The starting design is an 82-residue minibinder that rests its third and fourth helices against a DUF721 domain-containing protein from Hydrogenophaga. Every structure and binding effect described here is computed, not measured.

Target sequence: MFSLEQAVGAAPSLAALQQRVRESQRCLDMVRHQIPPGLRPHVKAGPLEETQWCLLVASAAASTKLRQLLPALQETLTRGGAPVSAIRIKVQMPGR

Starting binder: SFEEEVERRARELKEEFLKALGKEGEGIDEDILEELLRMMVRKRASKAEIFAMIKYFVKLSKELGNMDVALELVESEIRRLP

Backbone model:
């Protein structure tokens, strides 16, 4: 039985996905303290595509609050050596 | 047509994989699973490739406690396949 990595002709495909998922989670951990506790449960680590990092939020209200924090979050990521040059916010499940 | 074949194959694989996953697959949104299967069938992934990705999706969904977040992460990678 072949794994996805073997079947798509490159062992790195699934491994690369796993690494990007973990790096995204690490980035969120790095900035977690800068996100107010009431907002934090509504923010999840999304895809890290090259150097563009997506943050997933549960509502438009959370998105608005998080957007105000982005300059500070980016500064922390850059200072900490994270491979992120831009942060994008995506609202999931807007309810409609 | 190609799209009709994709949908038919995705439905067949969904039933097979839900059975193979057993308790591991409990709680999966079947519409989400079928969507992932369609995406991978469209990419001409083999049955083994598809099952490996679905198992990872299920594991990730449980680790994150959020199937929609897991879907976003996995879809990003599937779209990058040649």
């Amino acid at each position: 039985m072949f794994s996805l990595e073997q079947a798509v002709g490159a062992a790195p495909s699934l491994a690369a996905l796993q690494q990007r998922v973990r790096e995204s989670q690490r980035c969120l951990d790095m900035v977690r303290h800068q996100i107010p506790p009431g907002l934090r449960p509504h923010v999840k680590a999304g895809p890290l595509e090259e150097t563009q990092w997506c943050l997933l939020v549960a509502s438009a209200a959370a998105s608005t609050k998080l957007r105000q924090l982005l300059p500070a979050l980016q500064e922390t990521l850059t200072r900490g050596g994270a491979p992120v040059s831009a942060i994008r916010i995506k609202v999931q499940m807007p309810g409609r | 047509s190609f799209e009709e074949e994709v949908e038919r194959r995705a439905r067949e694989l969904k039933e097979e994989f839900l059975k193979a996953l057993g308790k591991e697959g409990e709680g999966i949104d079947e519409d989400i699973l079928e969507e992932l299967l369609r995406m991978m069938v469209r990419k001409r992934a083999s049955k083994a490739e598809i099952f490996a990705m679905i198992k990872y999706f299920v594991k990730l969904s449980k680790e994150l406690g959020n199937m929609d977040v897991a879907l976003e992460l996995v879809e990003s990678e599937i779209r990058r396949l040649p």

On binder helix 3, M53, Y56 and L60 cover a helical stretch of the target bearing L14, L17, Q18 and V21. On helix 4, L73 lies against target V21, G46 and P47, while E72 and E77 form salt bridges with target K90 and R20. Mutations always refer to the binder, and each candidate is compared with the best design so far, the incumbent.

Does A52→L/E77→D compromise binding? Yes, predicted binding is weaker. Binder L52 gains contact with target F2 and L14, while the shorter D77 keeps the salt bridge to target R20 but loses the hydrogen bond to S13. That loss may outweigh the added packing.

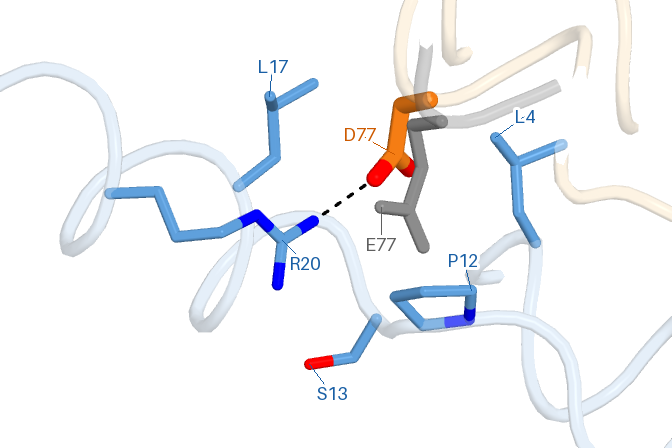
E77→D beside target S13, L17 and R20, with the old side chain gray, the new one orange and target residues blue. In every panel, a dashed line is a polar contact in that particular model; the text follows the consensus of the predictions, so the two can differ.

Should L73→D/E77→D go into affinity maturation? No; it is predicted to undermine binding severely. The binder cannot be placed reliably, so its new contacts are unknown. A plausible cause is the cost of burying a carboxylate where leucine meets target V21, G46 and P47.

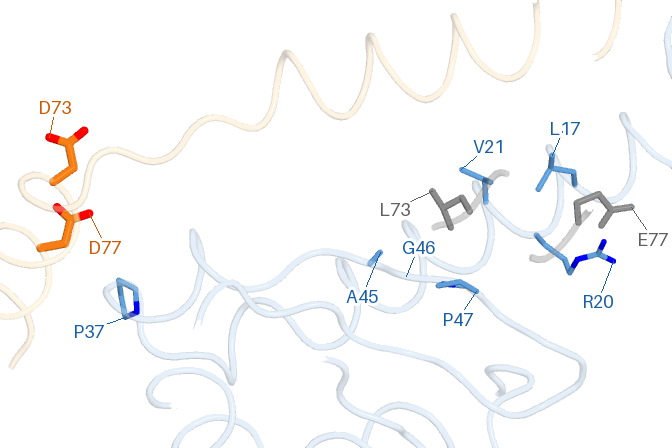
L73→D/E77→D laid onto the incumbent's pose, near target L17, R20, V21 and P47.

Is L73→K/R80→E expected to keep, gain or lose binding? It is expected to lose a great deal. Reversing the charge of binder R80 could ease repulsion from target R20, yet no dependable arrangement emerges. Lysine at 73 probably suits the nonpolar patch as poorly as aspartate.

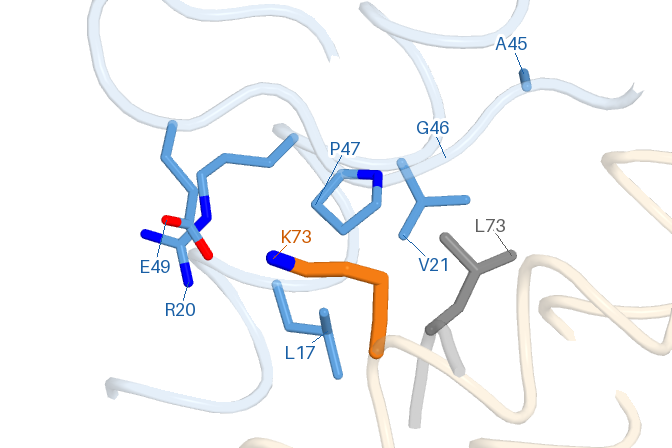
L73→K near target V21, G46 and P47.

Would D29→N/E77→H compromise binding? No; it greatly strengthens predicted binding, and this candidate becomes the incumbent. Binder H77 packs against target S13 and L17, hydrogen-bonds to the S13 backbone and replaces the R20 salt bridge with a hydrogen bond. Binder R80 also gains contact with target E49. Loop position 29 has no lasting contact either way, so histidine is the likelier contributor, though it is not tested alone.

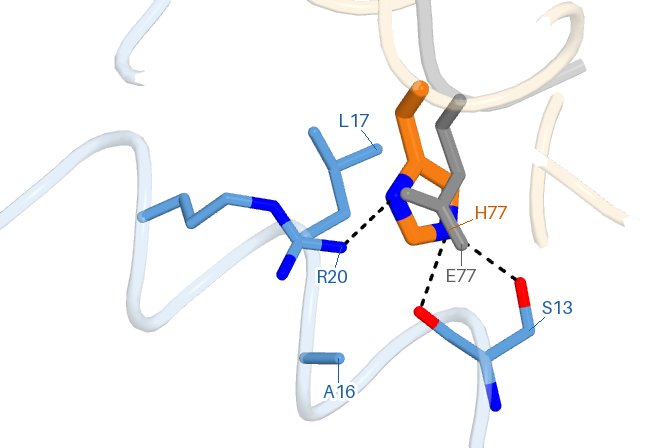
E77→H among target S13, A16, L17 and R20.

Is M53→L/M67→E worth carrying forward? It is optional; predicted binding is about the same, and the incumbent stays. Binder L53 only grazes target L14 and L17, where methionine packs, and position 67 remains off the interface. Methionine's closer contact appears dispensable.

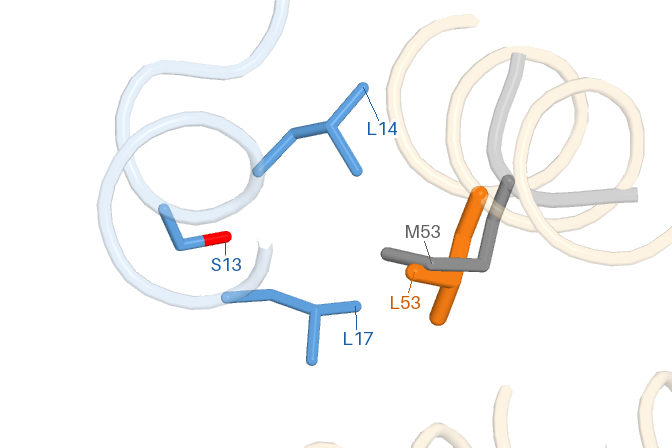
M53→L beside target S13, L14 and L17.

Will L60→E/E72→L keep, gain or lose binding? A large loss is predicted, with no trustworthy pose. One mutation puts a charge where binder L60 covers target V21. The other removes the charge that pairs with target K90. Either mismatch could be responsible.

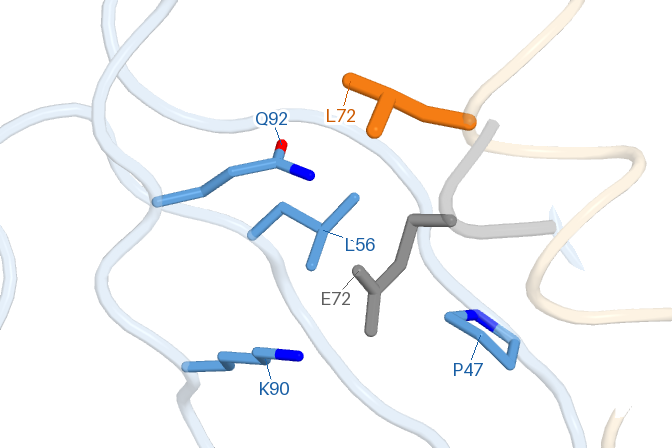
E72→L laid onto the incumbent's pose, near target P47, L56 and K90.

Does Y56→R/H77→L harm binding? Yes, badly, according to the prediction, and the binder's placement becomes uncertain. Arginine replaces a ring lying across target L14, L17 and Q18, while leucine's side chain cannot make histidine's hydrogen bonds to target S13 and R20. Both changes may matter.

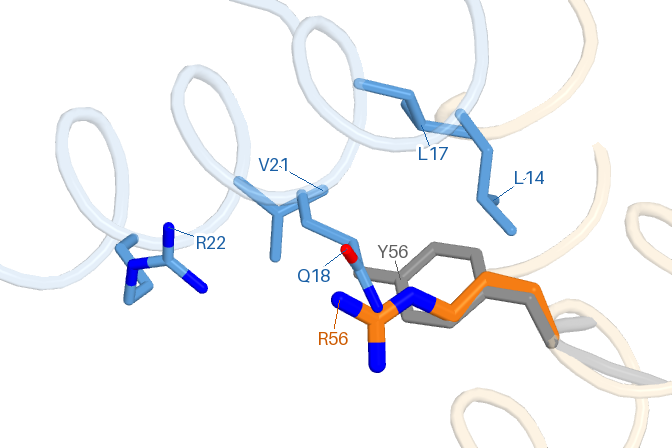
Y56→R laid onto the incumbent's pose, near target L14, L17, Q18 and R22.

Should M53→Y/Y56→V be taken forward? No; computed binding falls sharply. Binder Y53 touches target A11 and L14 and hydrogen-bonds to S13, but leaves L17. The small V56 retains only target L14, giving up L17 and Q18. A ring at 53 apparently cannot stand in for one at 56.

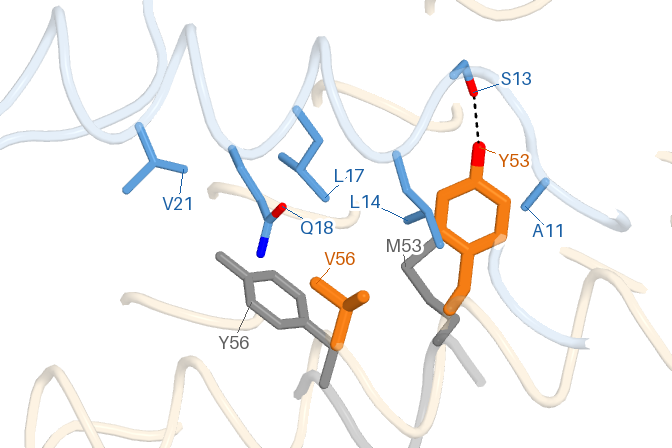
M53→Y/Y56→V against target A11, S13, L14, L17 and Q18.

What is expected of H77→S/R80→Y: binding kept, gained or lost? Lost, by a wide predicted margin. Binder S77 still touches target L17 but lacks histidine's hydrogen bonds. Y80 merely brushes target E49 and forfeits arginine's salt bridge to target E50, and binder S76 loses its hydrogen bond to target E49. A new salt bridge from binder E35 to target R96 seems too little compensation.

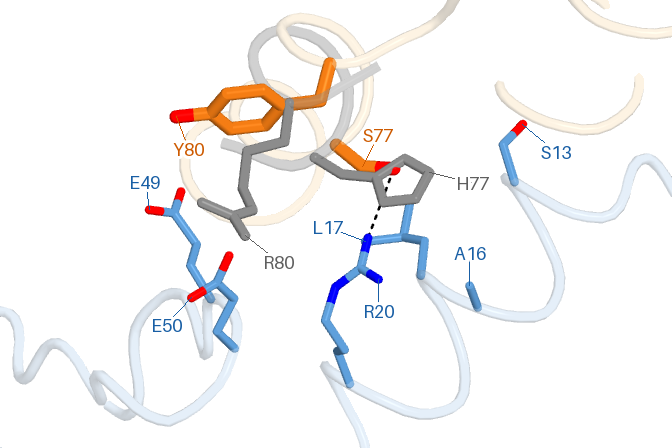
H77→S/R80→Y near target S13, L17, R20, E49 and E50.

Is binding compromised by E72→Y/S76→I? Yes, modelled binding is much weaker. Both new side chains still pack around target P47, but the salt bridge to target K90 and the hydrogen bond to target E49 vanish. Binder L60, D68 and V69 also lose their contacts with target V21, Q92 and K44, respectively. Bulk seems a poor substitute for polar pairing here.

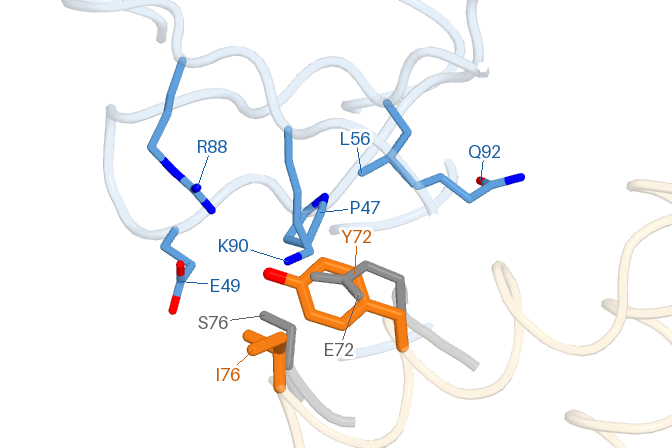
E72→Y/S76→I against target P47, E49, L56 and K90.

Does E49→L/M53→L belong in affinity maturation? Yes; it is predicted to boost binding, and this candidate becomes the incumbent. Binder L49 settles against target A10, which the glutamate hardly reaches. L53 holds target L14 but not L17, and binder H77 stops packing against target S13 while still hydrogen-bonding to it. Since M53→L changes little in its earlier pairing, the nonpolar contact at 49 may explain the gain, although no candidate isolates it.

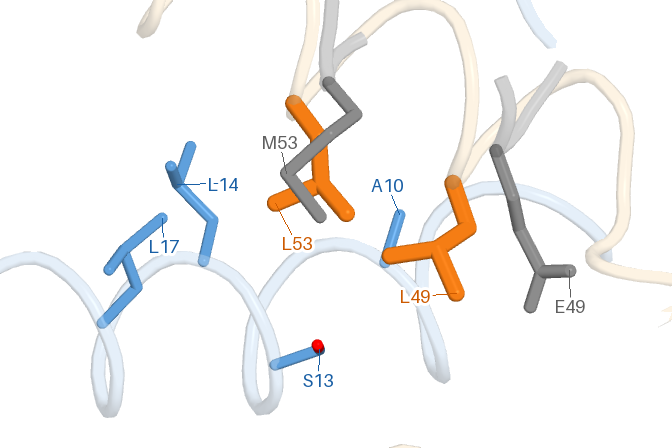
E49→L/M53→L beside target A10, S13, L14 and L17.

Is L73→W/H77→M likely to keep, gain or lose binding? The prediction is a heavy loss. Binder W73 keeps leucine's partners and adds target L17, R20 and S24, but the pose shifts and binder R80 no longer packs against target E49. M77 touches target S13, L14 and L17 without hydrogen bonding. The extra contacts may reflect crowding more than fit.

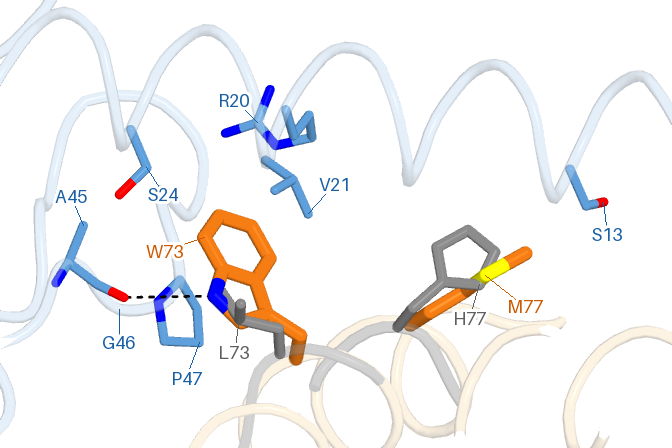
L73→W/H77→M among target S13, R20, V21, S24 and P47.

Does F51→L/L73→W weaken binding? Yes, predicted binding drops steeply. Binder position 51 makes no stable target contact, while W73 spreads as far as target S24 and L48, and the binder moves. Binder Y56 gains a hydrogen bond to target Q18 but leaves L14. Binder L49 leaves target A10, and H77 trades its bond to the target S13 backbone for packing. Tryptophan's bulk is the likelier cause, though an internal effect of L51 is possible.

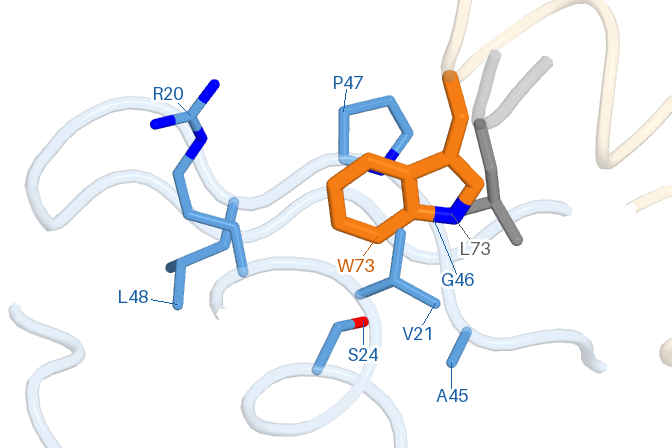
L73→W near target R20, V21, S24, P47 and L48.

Should Y56→F/H77→F be adopted? No; it is expected to undermine binding greatly. Binder F56 keeps tyrosine's partners, target L14, L17 and Q18. F77 touches target S13 and L17 but makes no hydrogen bonds, and binder L53 and L60 come away from target L14 and V21. Histidine's polar nitrogens may matter more than its aromaticity, though the missing tyrosine hydroxyl could also contribute.

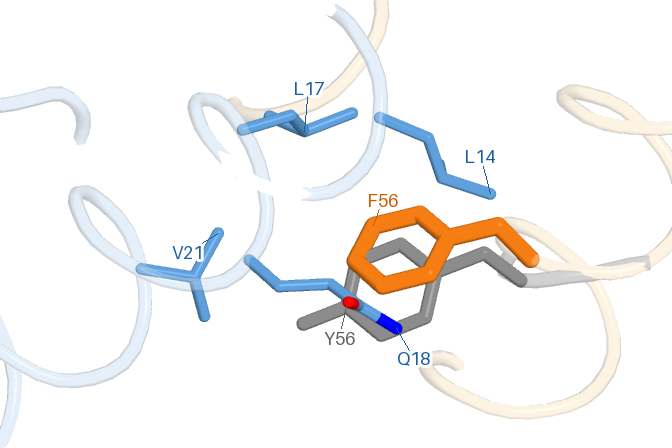
Y56→F against target L14, L17, Q18 and V21.

Would A48→L/L73→M keep, gain or lose binding? It is predicted to keep it at a similar level, so the incumbent stays. Binder L48 reaches target F2, A7 and A10, where alanine only skims A10, and binder Y56 adds target V21, with no evident net benefit. M73 preserves leucine's contacts with target V21, G46 and P47, suggesting that a flexible nonpolar chain of similar size fits.

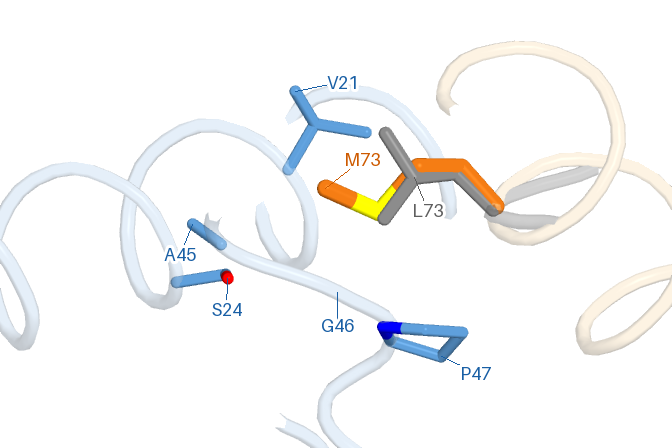
L73→M beside target V21, G46 and P47.

Does E12→R/K23→A compromise binding? No, predicted binding is intact but no better, and the incumbent is retained. Binder position 12, in helix 1, and position 23, in a loop, make no persistent target contact before or after, which probably explains why changing their charges matters so little.

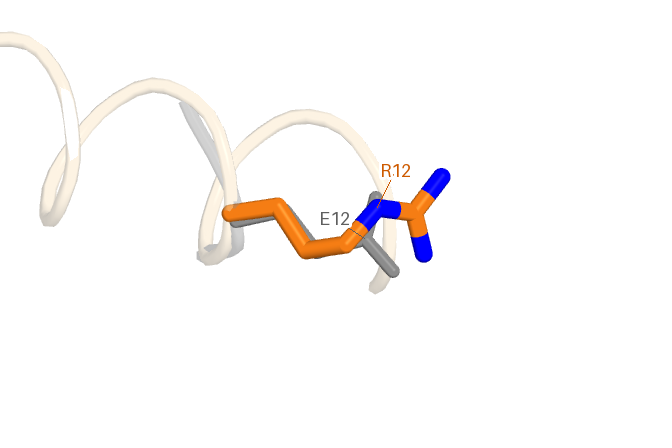
E12→R, with no target residue close enough to draw.

Should L49→I/L73→W go forward? No; computed binding is far weaker. Binder I49 loses leucine's contact with target A10, while W73 again extends to target R20 and S24. Binder L53 and L60 lose target L14 and V21, and H77 loses its bond to the target S13 backbone. Every candidate with W73 gives up contacts elsewhere, which suggests the ring is too large for this site.

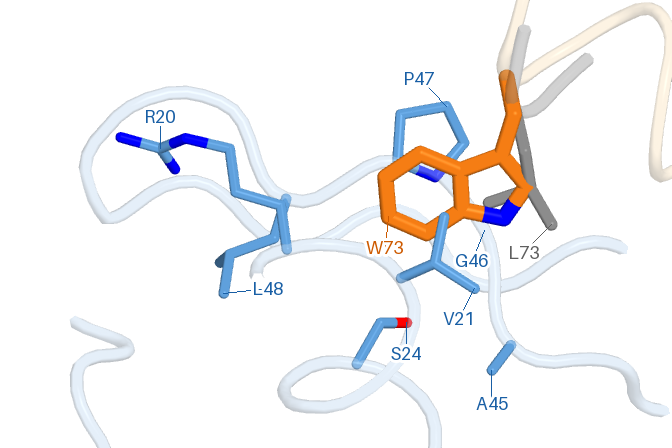
L73→W among target R20, V21, S24, G46 and P47.

The best design overall carries D29→N/E49→L/M53→L/E77→H. It is predicted to bind far better than the start, and its interface is modelled with confidence.

Its sequence: SFEEEVERRARELKEEFLKALGKEGEGINEDILEELLRMMVRKRASKALIFALIKYFVKLSKELGNMDVALELVESHIRRLP

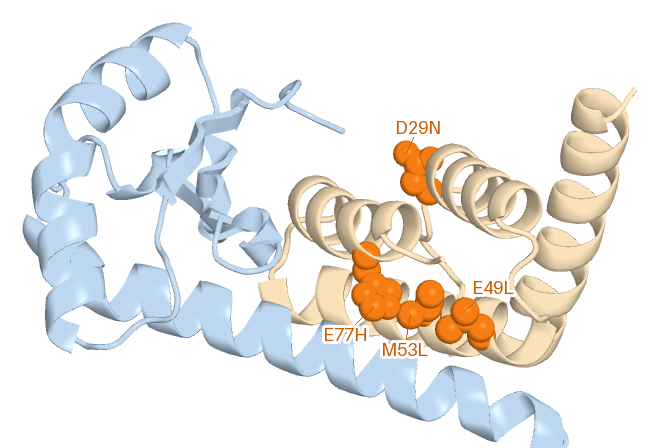
The whole final complex, with the target pale blue, the binder pale orange and side chains that differ from the start as orange spheres.

Against this target, the predictions favor a largely nonpolar face on binder helix 3: leucines at 49, 53 and 60 to meet target A10, L14 and V21, and tyrosine at 56 to span target L14, L17 and Q18. On helix 4, they favor a medium-sized nonpolar residue at 73, leucine or methionine, over target V21, G46 and P47, and histidine at 77, which can touch target L17 while hydrogen-bonding to S13.

Around that core, the favored design keeps polar partners: binder E72 for target K90, S76 and R79 for target E49, and R80 for target E50. Binder D68 adds a backbone hydrogen bond with target Q92, and V69 rests on target K44 and L56.

Because the mutations come in pairs, the warnings are inferences. The predictions disfavor charge at binder 60 or 73, tryptophan at 73, replacing Y56 or H77 with the residues tried, and exchanging the polar partners for bulk. An added contact seems to be of little use when it disturbs those already in place.